# Design review: a minibinder against a Silanimonas DUF1311 protein

The target was a DUF1311 domain-containing protein from Silanimonas sp.

Target sequence: MVRILVPLLLCAAFAPGSTSASDRQFTSCMHRAGGITLEMLNCIGQAQERAEARLATTLSKAIGSLSPSRHDSLGDAQRAWLAYRRAHCGFLADPEGGTSASLVSADCWLSLTQERVAFLDTLVDHSTVLLR

Starting binder sequence: MSVVEEDGRIIIAILDEDGELVGIIIISEDGVSAYIFGDDPEEARISVEDDDLIDTVREALEEYYEEVEIELISEEGGRSRYRVRVRRRR

Backbone model:
Amino acid sequence: MVRILVPLLLCAAFAPGSTSASDRQFTSCMHRAGGITLEMLNCIGQAQERAEARLATTLSKAIGSLSPSRHDSLGDAQRAWLAYRRAHCGFLADPEGGTSASLVSADCWLSLTQERVAFLDTLVDHSTVLLR
Amino acid sequence: MSVVEEDGRIIIAILDEDGELVGIIIISEDGVSAYIFGDDPEEARISVEDDDLIDTVREALEEYYEEVEIELISEEGGRSRYRVRVRRRR
Repeated sequence: MVRILVPLLLCAAFAPGSTSASDRQFTSCMHRAGGITLEMLNCIGQAQERAEARLATTLSKAIGSLSPSRHDSLGDAQRAWLAYRRAHCGFLADPEGGTSASLVSADCWLSLTQERVAFLDTLVDHSTVLLR
Repeated sequence: MSVVEEDGRIIIAILDEDGELVGIIIISEDGVSAYIFGDDPEEARISVEDDDLIDTVREALEEYYEEVEIELISEEGGRSRYRVRVRRRR
């Protein structure tokens, strides 16, 4: 029985492995925004949606790479990280910062999400983890 | 949130009101697993294009939680959004 493997290939090509394509999409969007705050917030929001999707797929892969005894601990770490992101980016959103506060907060959310994805990828790719 | 098919698995993202990922459901040949990270999933949401997946979501959550409630919130753009409420096991 031959299953159509093209969808699987497309997922791998577009989802978690396409970091530079996502970066180019974000960079092009920000260039078109031309420094207009609302347009830049839209660009960051679109990138955030892509980062959340990558977070979901990367978590799934990390869970699959770990023994079941590690799954609860990973879940606990993820829960703590969600609380940290909200608190940290909330701290950076200076209420006296005007429209730039919105950009700082949105960029904080995006940056922390991308960093989390990158870390979780190391659990999938053991060759990048330095074990002692 | 979207449904992603990867390596013979279906991954369903569970989002809160702010669009944050608060859980995932993994559907594979080996079974269905759910992982919930949010403190209180009362505000968790699932966005699907195929309503048949909601029964699978319920089954997955019932393996790990008591009293799973799933309520349709809205239908827009060919997607259905559901609120998910669960009670943790002791």

Every structure and binding outcome described here was predicted by computation, and none was measured.

## The central strand and its surroundings

The first mutant carried G23A, in the binder's third strand, where the glycine had no stable contact with the target. By the model, it was far less likely to bind than its parent, the starting design, and it could not be placed reliably on the target. Contacts did not explain the loss, though the site may need glycine's small size or backbone freedom.

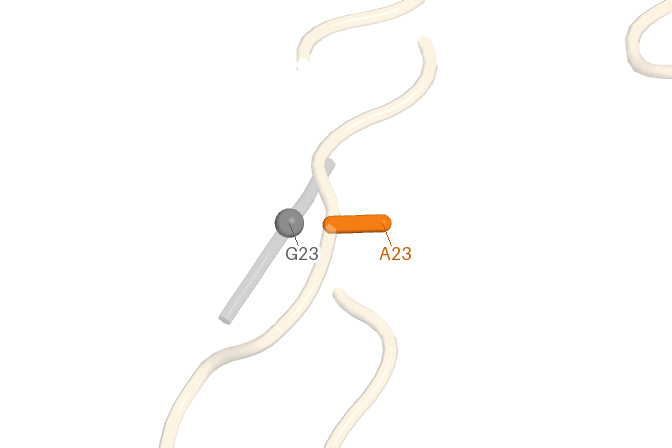
G23A, with no target residue near enough to draw; close-ups show the old side chain in gray, the new one in orange and target residues in blue. Only one of the repeated predictions is pictured each time, with dashes for its possible hydrogen bonds; the description keeps to bonds found in a majority of the models.

I24V shortened the next binder residue, which had rested against A56, L59 and S60 on a target helix. The model judged this mutant less likely to bind, and the parent stayed. No dependable binding arrangement emerged. Valine keeps isoleucine's branching but has one carbon fewer, so it may have left this patch underfilled.

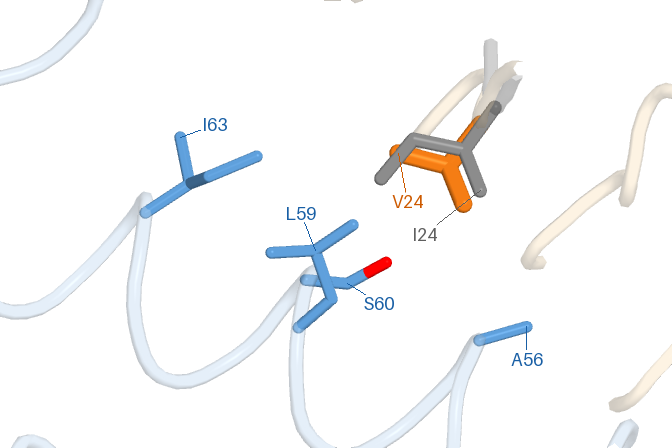
I24V beside target A56, L59, S60 and I63.

I26V, F37I and D39S came together. Binder I26 had touched target S60, while F37 lay against target L59 and Q78 and hydrogen-bonded through its backbone to target R79, the salt-bridge partner of binder D39. Predicted binding became far less likely, and the mutant's position was uncertain. Losing the aromatic ring, the negative charge or some bulk at position 26 could each have contributed.

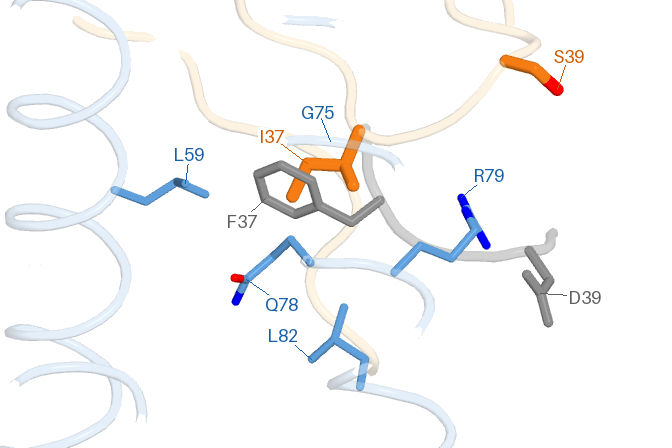
F37I and D39S with target L59, G75, Q78, R79 and L82.

I24L put an isomer in place of the binder isoleucine that met target A56, L59 and S60. This mutant was less likely to bind than the parent, by the model, and yielded no trustworthy contacts. Leucine has the same size and similar hydrophobicity but branches farther from the backbone. Together with the valine result, this suggested that the site depended on isoleucine's particular shape.

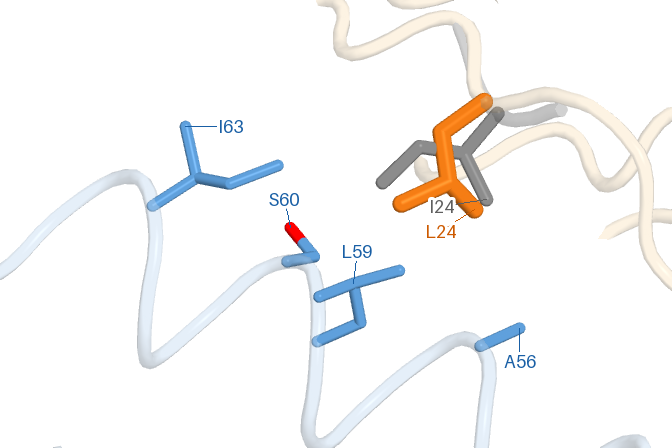
I24L beside target A56, L59, S60 and I63.

The next mutant paired R9Q with I24E. Binder R9 had hydrogen-bonded to target S60, including its backbone, and I24 had covered target A56, L59 and S60. The model found binding far less likely and settled on no clear complex. Burying a carboxylate against alanine and leucine would probably be costly, although the effect of R9Q could not be separated.

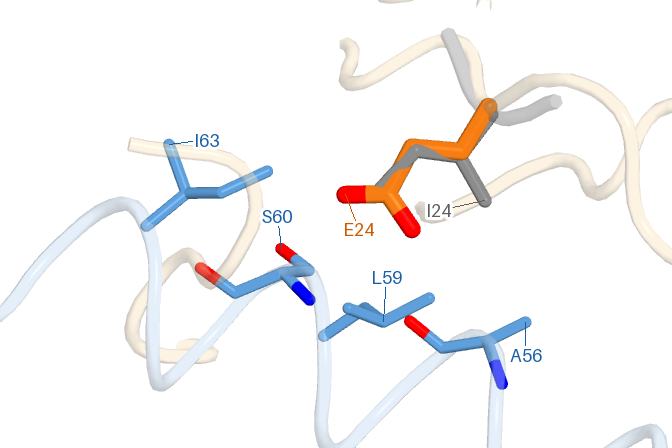
I24E, laid onto the parent's pose, with target A56, L59, S60 and I63.

D7M, I26Y and F37H changed, respectively, a binder loop residue without lasting target contact, the isoleucine against target S60, and the ring against target L59 and Q78. The combination was predicted to be far less likely to bind, and it had no reliable placement. Tyrosine may have crowded the strand, or the more polar histidine may have suited target L59 poorly.

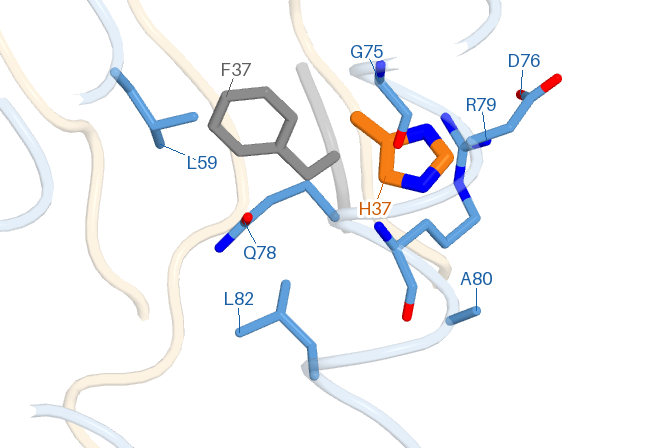
F37H, laid onto the parent's pose, with nearby target residues including L59, G75, Q78 and R79.

G19H and V22F enlarged a binder loop glycine that had grazed target E52 and a third-strand valine with no persistent contact. By the model, this mutant was far less likely to bind, so the starting design remained the parent. Its contacts could not be established. The added bulk might have displaced the intervening binder residues, E20 and L21, both of which engaged the target in the parent.

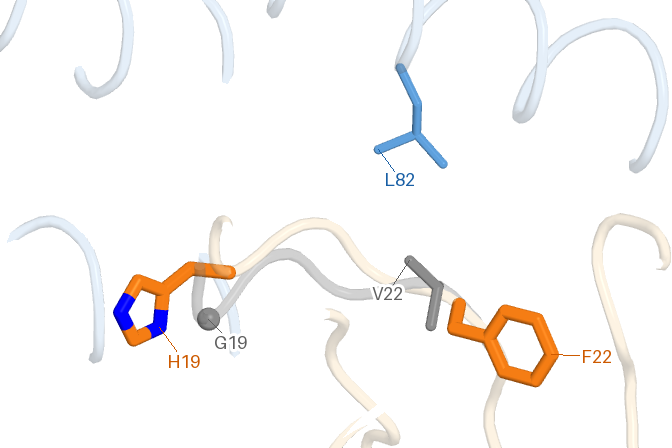
G19H and V22F with target L82.

## The polar rim and the supporting scaffold

R9K, D16N and Y64H were tested together. Binder R9 had hydrogen-bonded to target S60, loop residue D16 had formed a salt bridge with target R86, and Y64, in the binder's helix, had no steady target partner. The mutant was more likely to bind, by the model, and became the parent. K9 now only brushed target S60, N16 only brushed target R86, and H64 stayed out of contact. The old polar bonds were evidently dispensable in this combination, but the contacts neither explained the gain nor showed which change produced it.

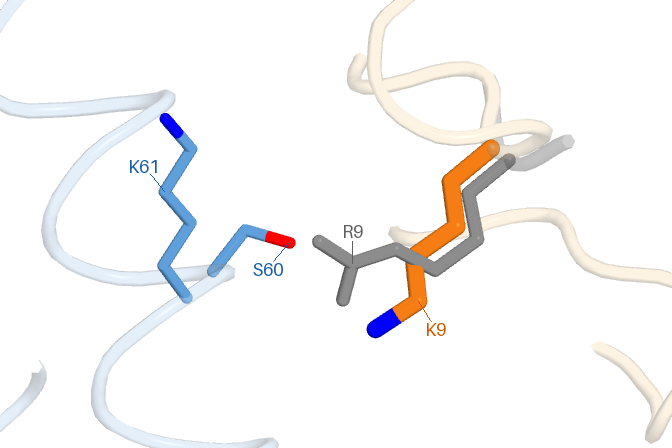
R9K near target S60 and K61.

V86L altered the binder's seventh strand, at a position without stable target contact. The model rated binding more likely, and the change was carried forward. Leucine made no lasting contact either, but the binder's N-terminal contacts shifted. Binder V3 met target T57 and E5 hydrogen-bonded to target S60, while V4 left target T57 and E6 left target T57 and K61. The larger side chain may have acted indirectly by adjusting the binder's own packing.

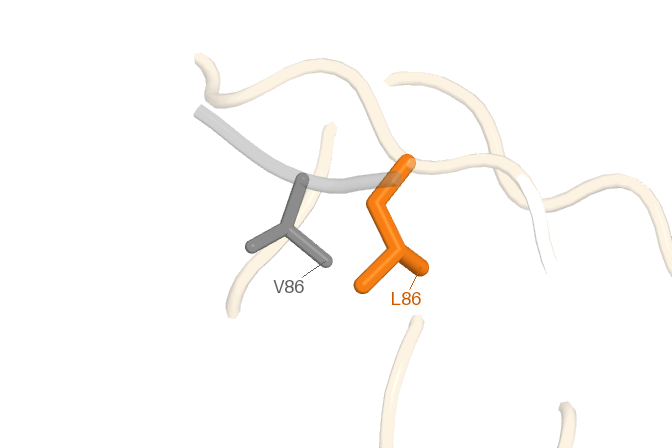
V86L, with no target residue close enough to show.

## The flanks of the binding sheet

Y35F removed the hydroxyl from a fourth-strand binder tyrosine that lay against target I63 and H71. This left the mutant less likely to bind in the prediction, and it was dropped. The phenylalanine kept target I63 but exchanged H71 for L74 and G75. Elsewhere, binder V4 replaced V3 at target T57, E5 lost its hydrogen bond, E6 formed a salt bridge with target K61, and D39 touched target R79. The hydroxyl may help hold the ring toward target H71, to which Y35 had hydrogen-bonded in the starting design, although that bond was not seen in the immediate parent.

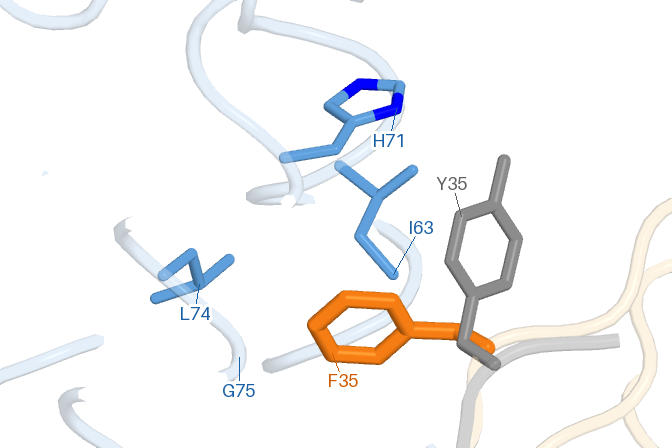
Y35F among target I63, H71, L74 and G75.

V3E, L15Y and Y65F came next. Binder loop residue V3 had touched target T57, whereas second-strand L15 and loop residue Y65 had no regular contacts. By the model, the mutant was about as likely to bind as the parent, which was retained. E3 lost the contact, Y15 grazed target E52 and A53, and F65 made none. Binder V4 and E6 regained target T57 and K61, while M1, E5 and I11 lost contacts with target A53, S60 and A56, respectively. These exchanges may have balanced out or simply mattered little.

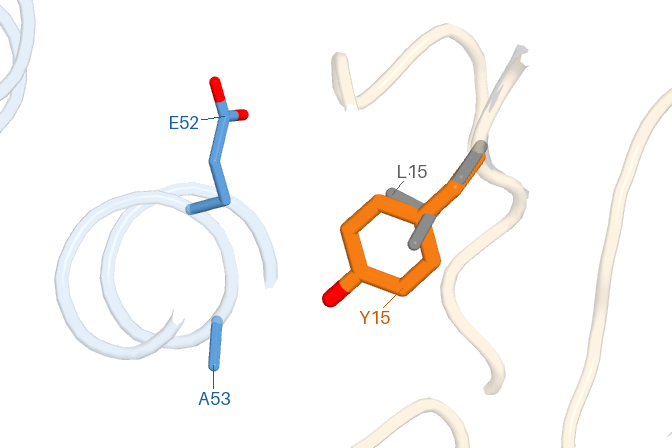
L15Y near target E52 and A53.

I26T replaced a third-strand binder isoleucine that by now lay against both S60 and I63 of the target. Binding was computed to be less likely, and the change was not kept. Threonine made only glancing contact with target S60 and no longer reached I63. Binder E5 lost its hydrogen bond, though I11 gained target T57 and Y35 bonded to the backbone of target H71 and G75. Those additions apparently did not make up for the smaller nonpolar surface at position 26.

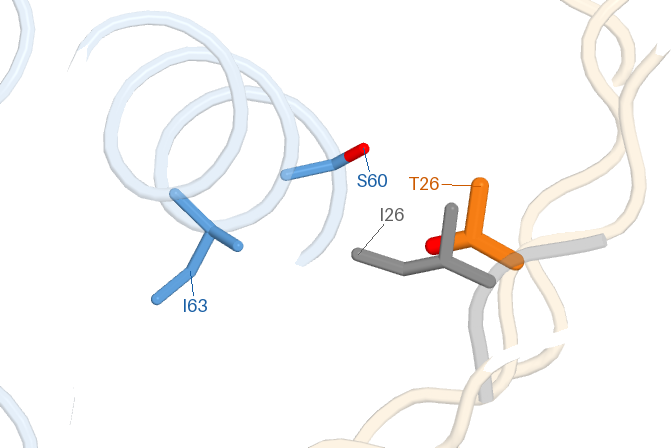
I26T beside target S60 and I63.

P41V and R45Y changed a binder loop and the fifth strand, where neither old residue had held a target contact. The pair made binding more likely, by the model, and this mutant became the parent. Neither new side chain engaged the target, but nearby binder D39 now rested against target R79. Replacing proline may have let the loop settle differently, or tyrosine may have supported the strand; neither change was tested alone.

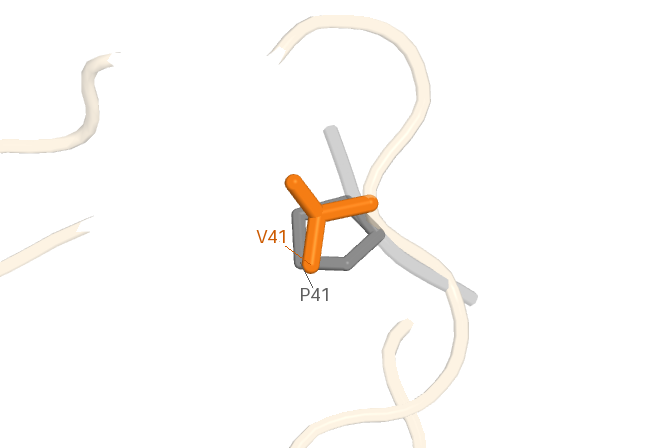
P41V, with no target residue within drawing range.

## The hydrophobic face and adjoining loops

M1R, I11S and I24S made three nonpolar binder residues polar. M1 had touched target A53, second-strand I11 had met target T57 and S60, and I24 had covered target A56, L59 and S60. The model considered this mutant far less likely to bind and gave it no reliable orientation. The serines probably removed much of the surface that fitted the target helix, in keeping with the earlier results at position 24, though the arginine could also have contributed.

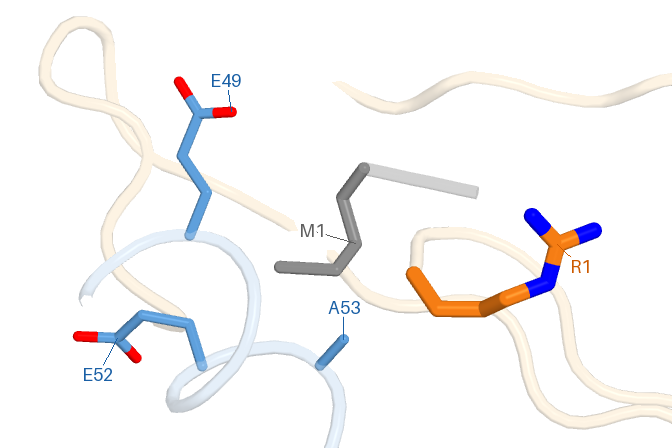
M1R, laid onto the parent's pose, with target E49, E52 and A53.

Another mutant combined E6L, I11Q and F37Q. Binder E6, in the first strand, had no stable contact in this parent, while I11 lay against target T57 and S60. F37 met target L59, G75 and Q78, with its backbone bonded to target R79. Binding was far less likely in the model, and the complex was poorly defined. Polar glutamines plausibly made poor substitutes for the nonpolar side chains, but no single change could be blamed.

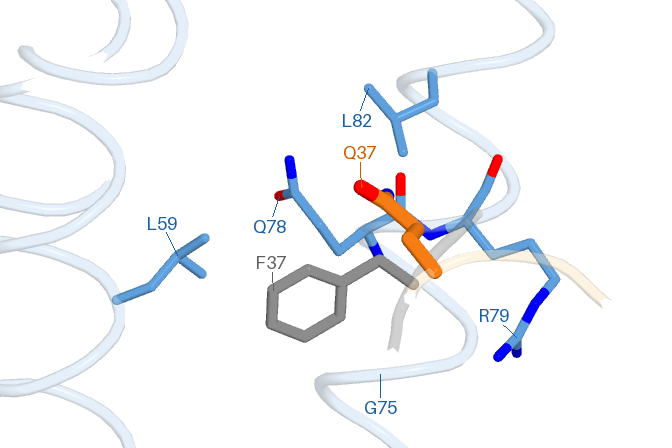
F37Q, laid onto the parent's pose, with target L59, G75, Q78, R79 and L82.

I25V trimmed the residue between binder I24 and I26, which had no sustained target contact. The predicted likelihood of binding was essentially unchanged, and the parent stayed. Valine also remained out of contact. Side chains alternate faces along a strand, so position 25 probably pointed away from the target, which would explain why it tolerated a change that position 24 did not.

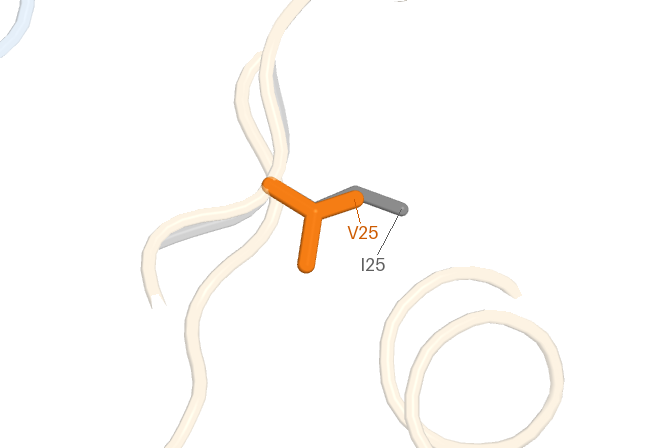
I25V, with no target residue near enough to include.

L21F, I26L and F37I exchanged hydrophobic binder residues for other hydrophobic ones. Loop residue L21 had lain against target L55 and A56, with a backbone hydrogen bond to target E52. I26 had covered target S60 and I63, and F37 had met target L59, G75 and Q78. By the model, the mutant was far less likely to bind, and it was not kept. No credible arrangement was found, suggesting that hydrophobicity alone was insufficient and that shape mattered at one or more of these positions.

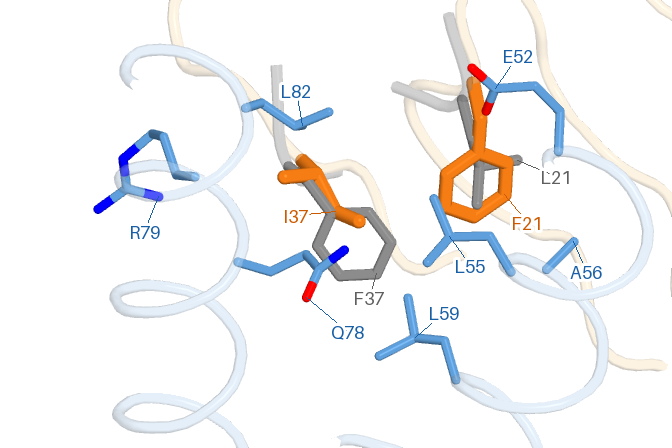
L21F and F37I with target E52, L55, A56, L59, Q78, R79 and L82.

## The interface as a whole

The best design carried R9K, D16N, P41V, R45Y, Y64H and V86L. By the model, it was far more likely to bind than the starting design, and its interface was predicted with confidence.

Final binder sequence: MSVVEEDGKIIIAILNEDGELVGIIIISEDGVSAYIFGDDVEEAYISVEDDDLIDTVREALEEHYEEVEIELISEEGGRSRYRVRLRRRR

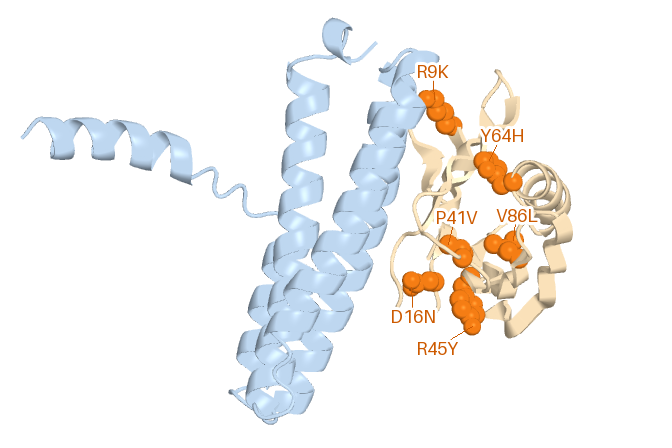
The final complex, with the target in pale blue, the binder in pale orange and side chains that differ from the start as orange spheres.

The predictions favored a closely fitted nonpolar face against the target's helices. The clearest evidence came from single changes, which supported isoleucine at binder position 24 against target A56, L59 and S60, isoleucine at 26 against target S60 and I63, tyrosine at 35 against target I63 and H71, and glycine at 23. Binder M1, I11, L21 and the aromatic F37 extended this face. Every mutant that replaced one of them was predicted to be far less likely to bind, though none was changed alone.

Around that face, the final model kept acidic binder residues opposite target arginines: D18 with R86, E20 with R85 and R86, and D39 with R79. The binder's backbone also hydrogen-bonded to target E52 through L21, and to target R79 through I36 and F37. The individual value of these polar contacts was not tested.

Overall, the predictions favored preserving this face and varying the rim and scaffold, where all the retained changes lay. They disfavored adding a side chain at binder position 23, enlarging 19 and 22 together, removing the Y35 hydroxyl, and making the central nonpolar contacts smaller, more polar or differently branched.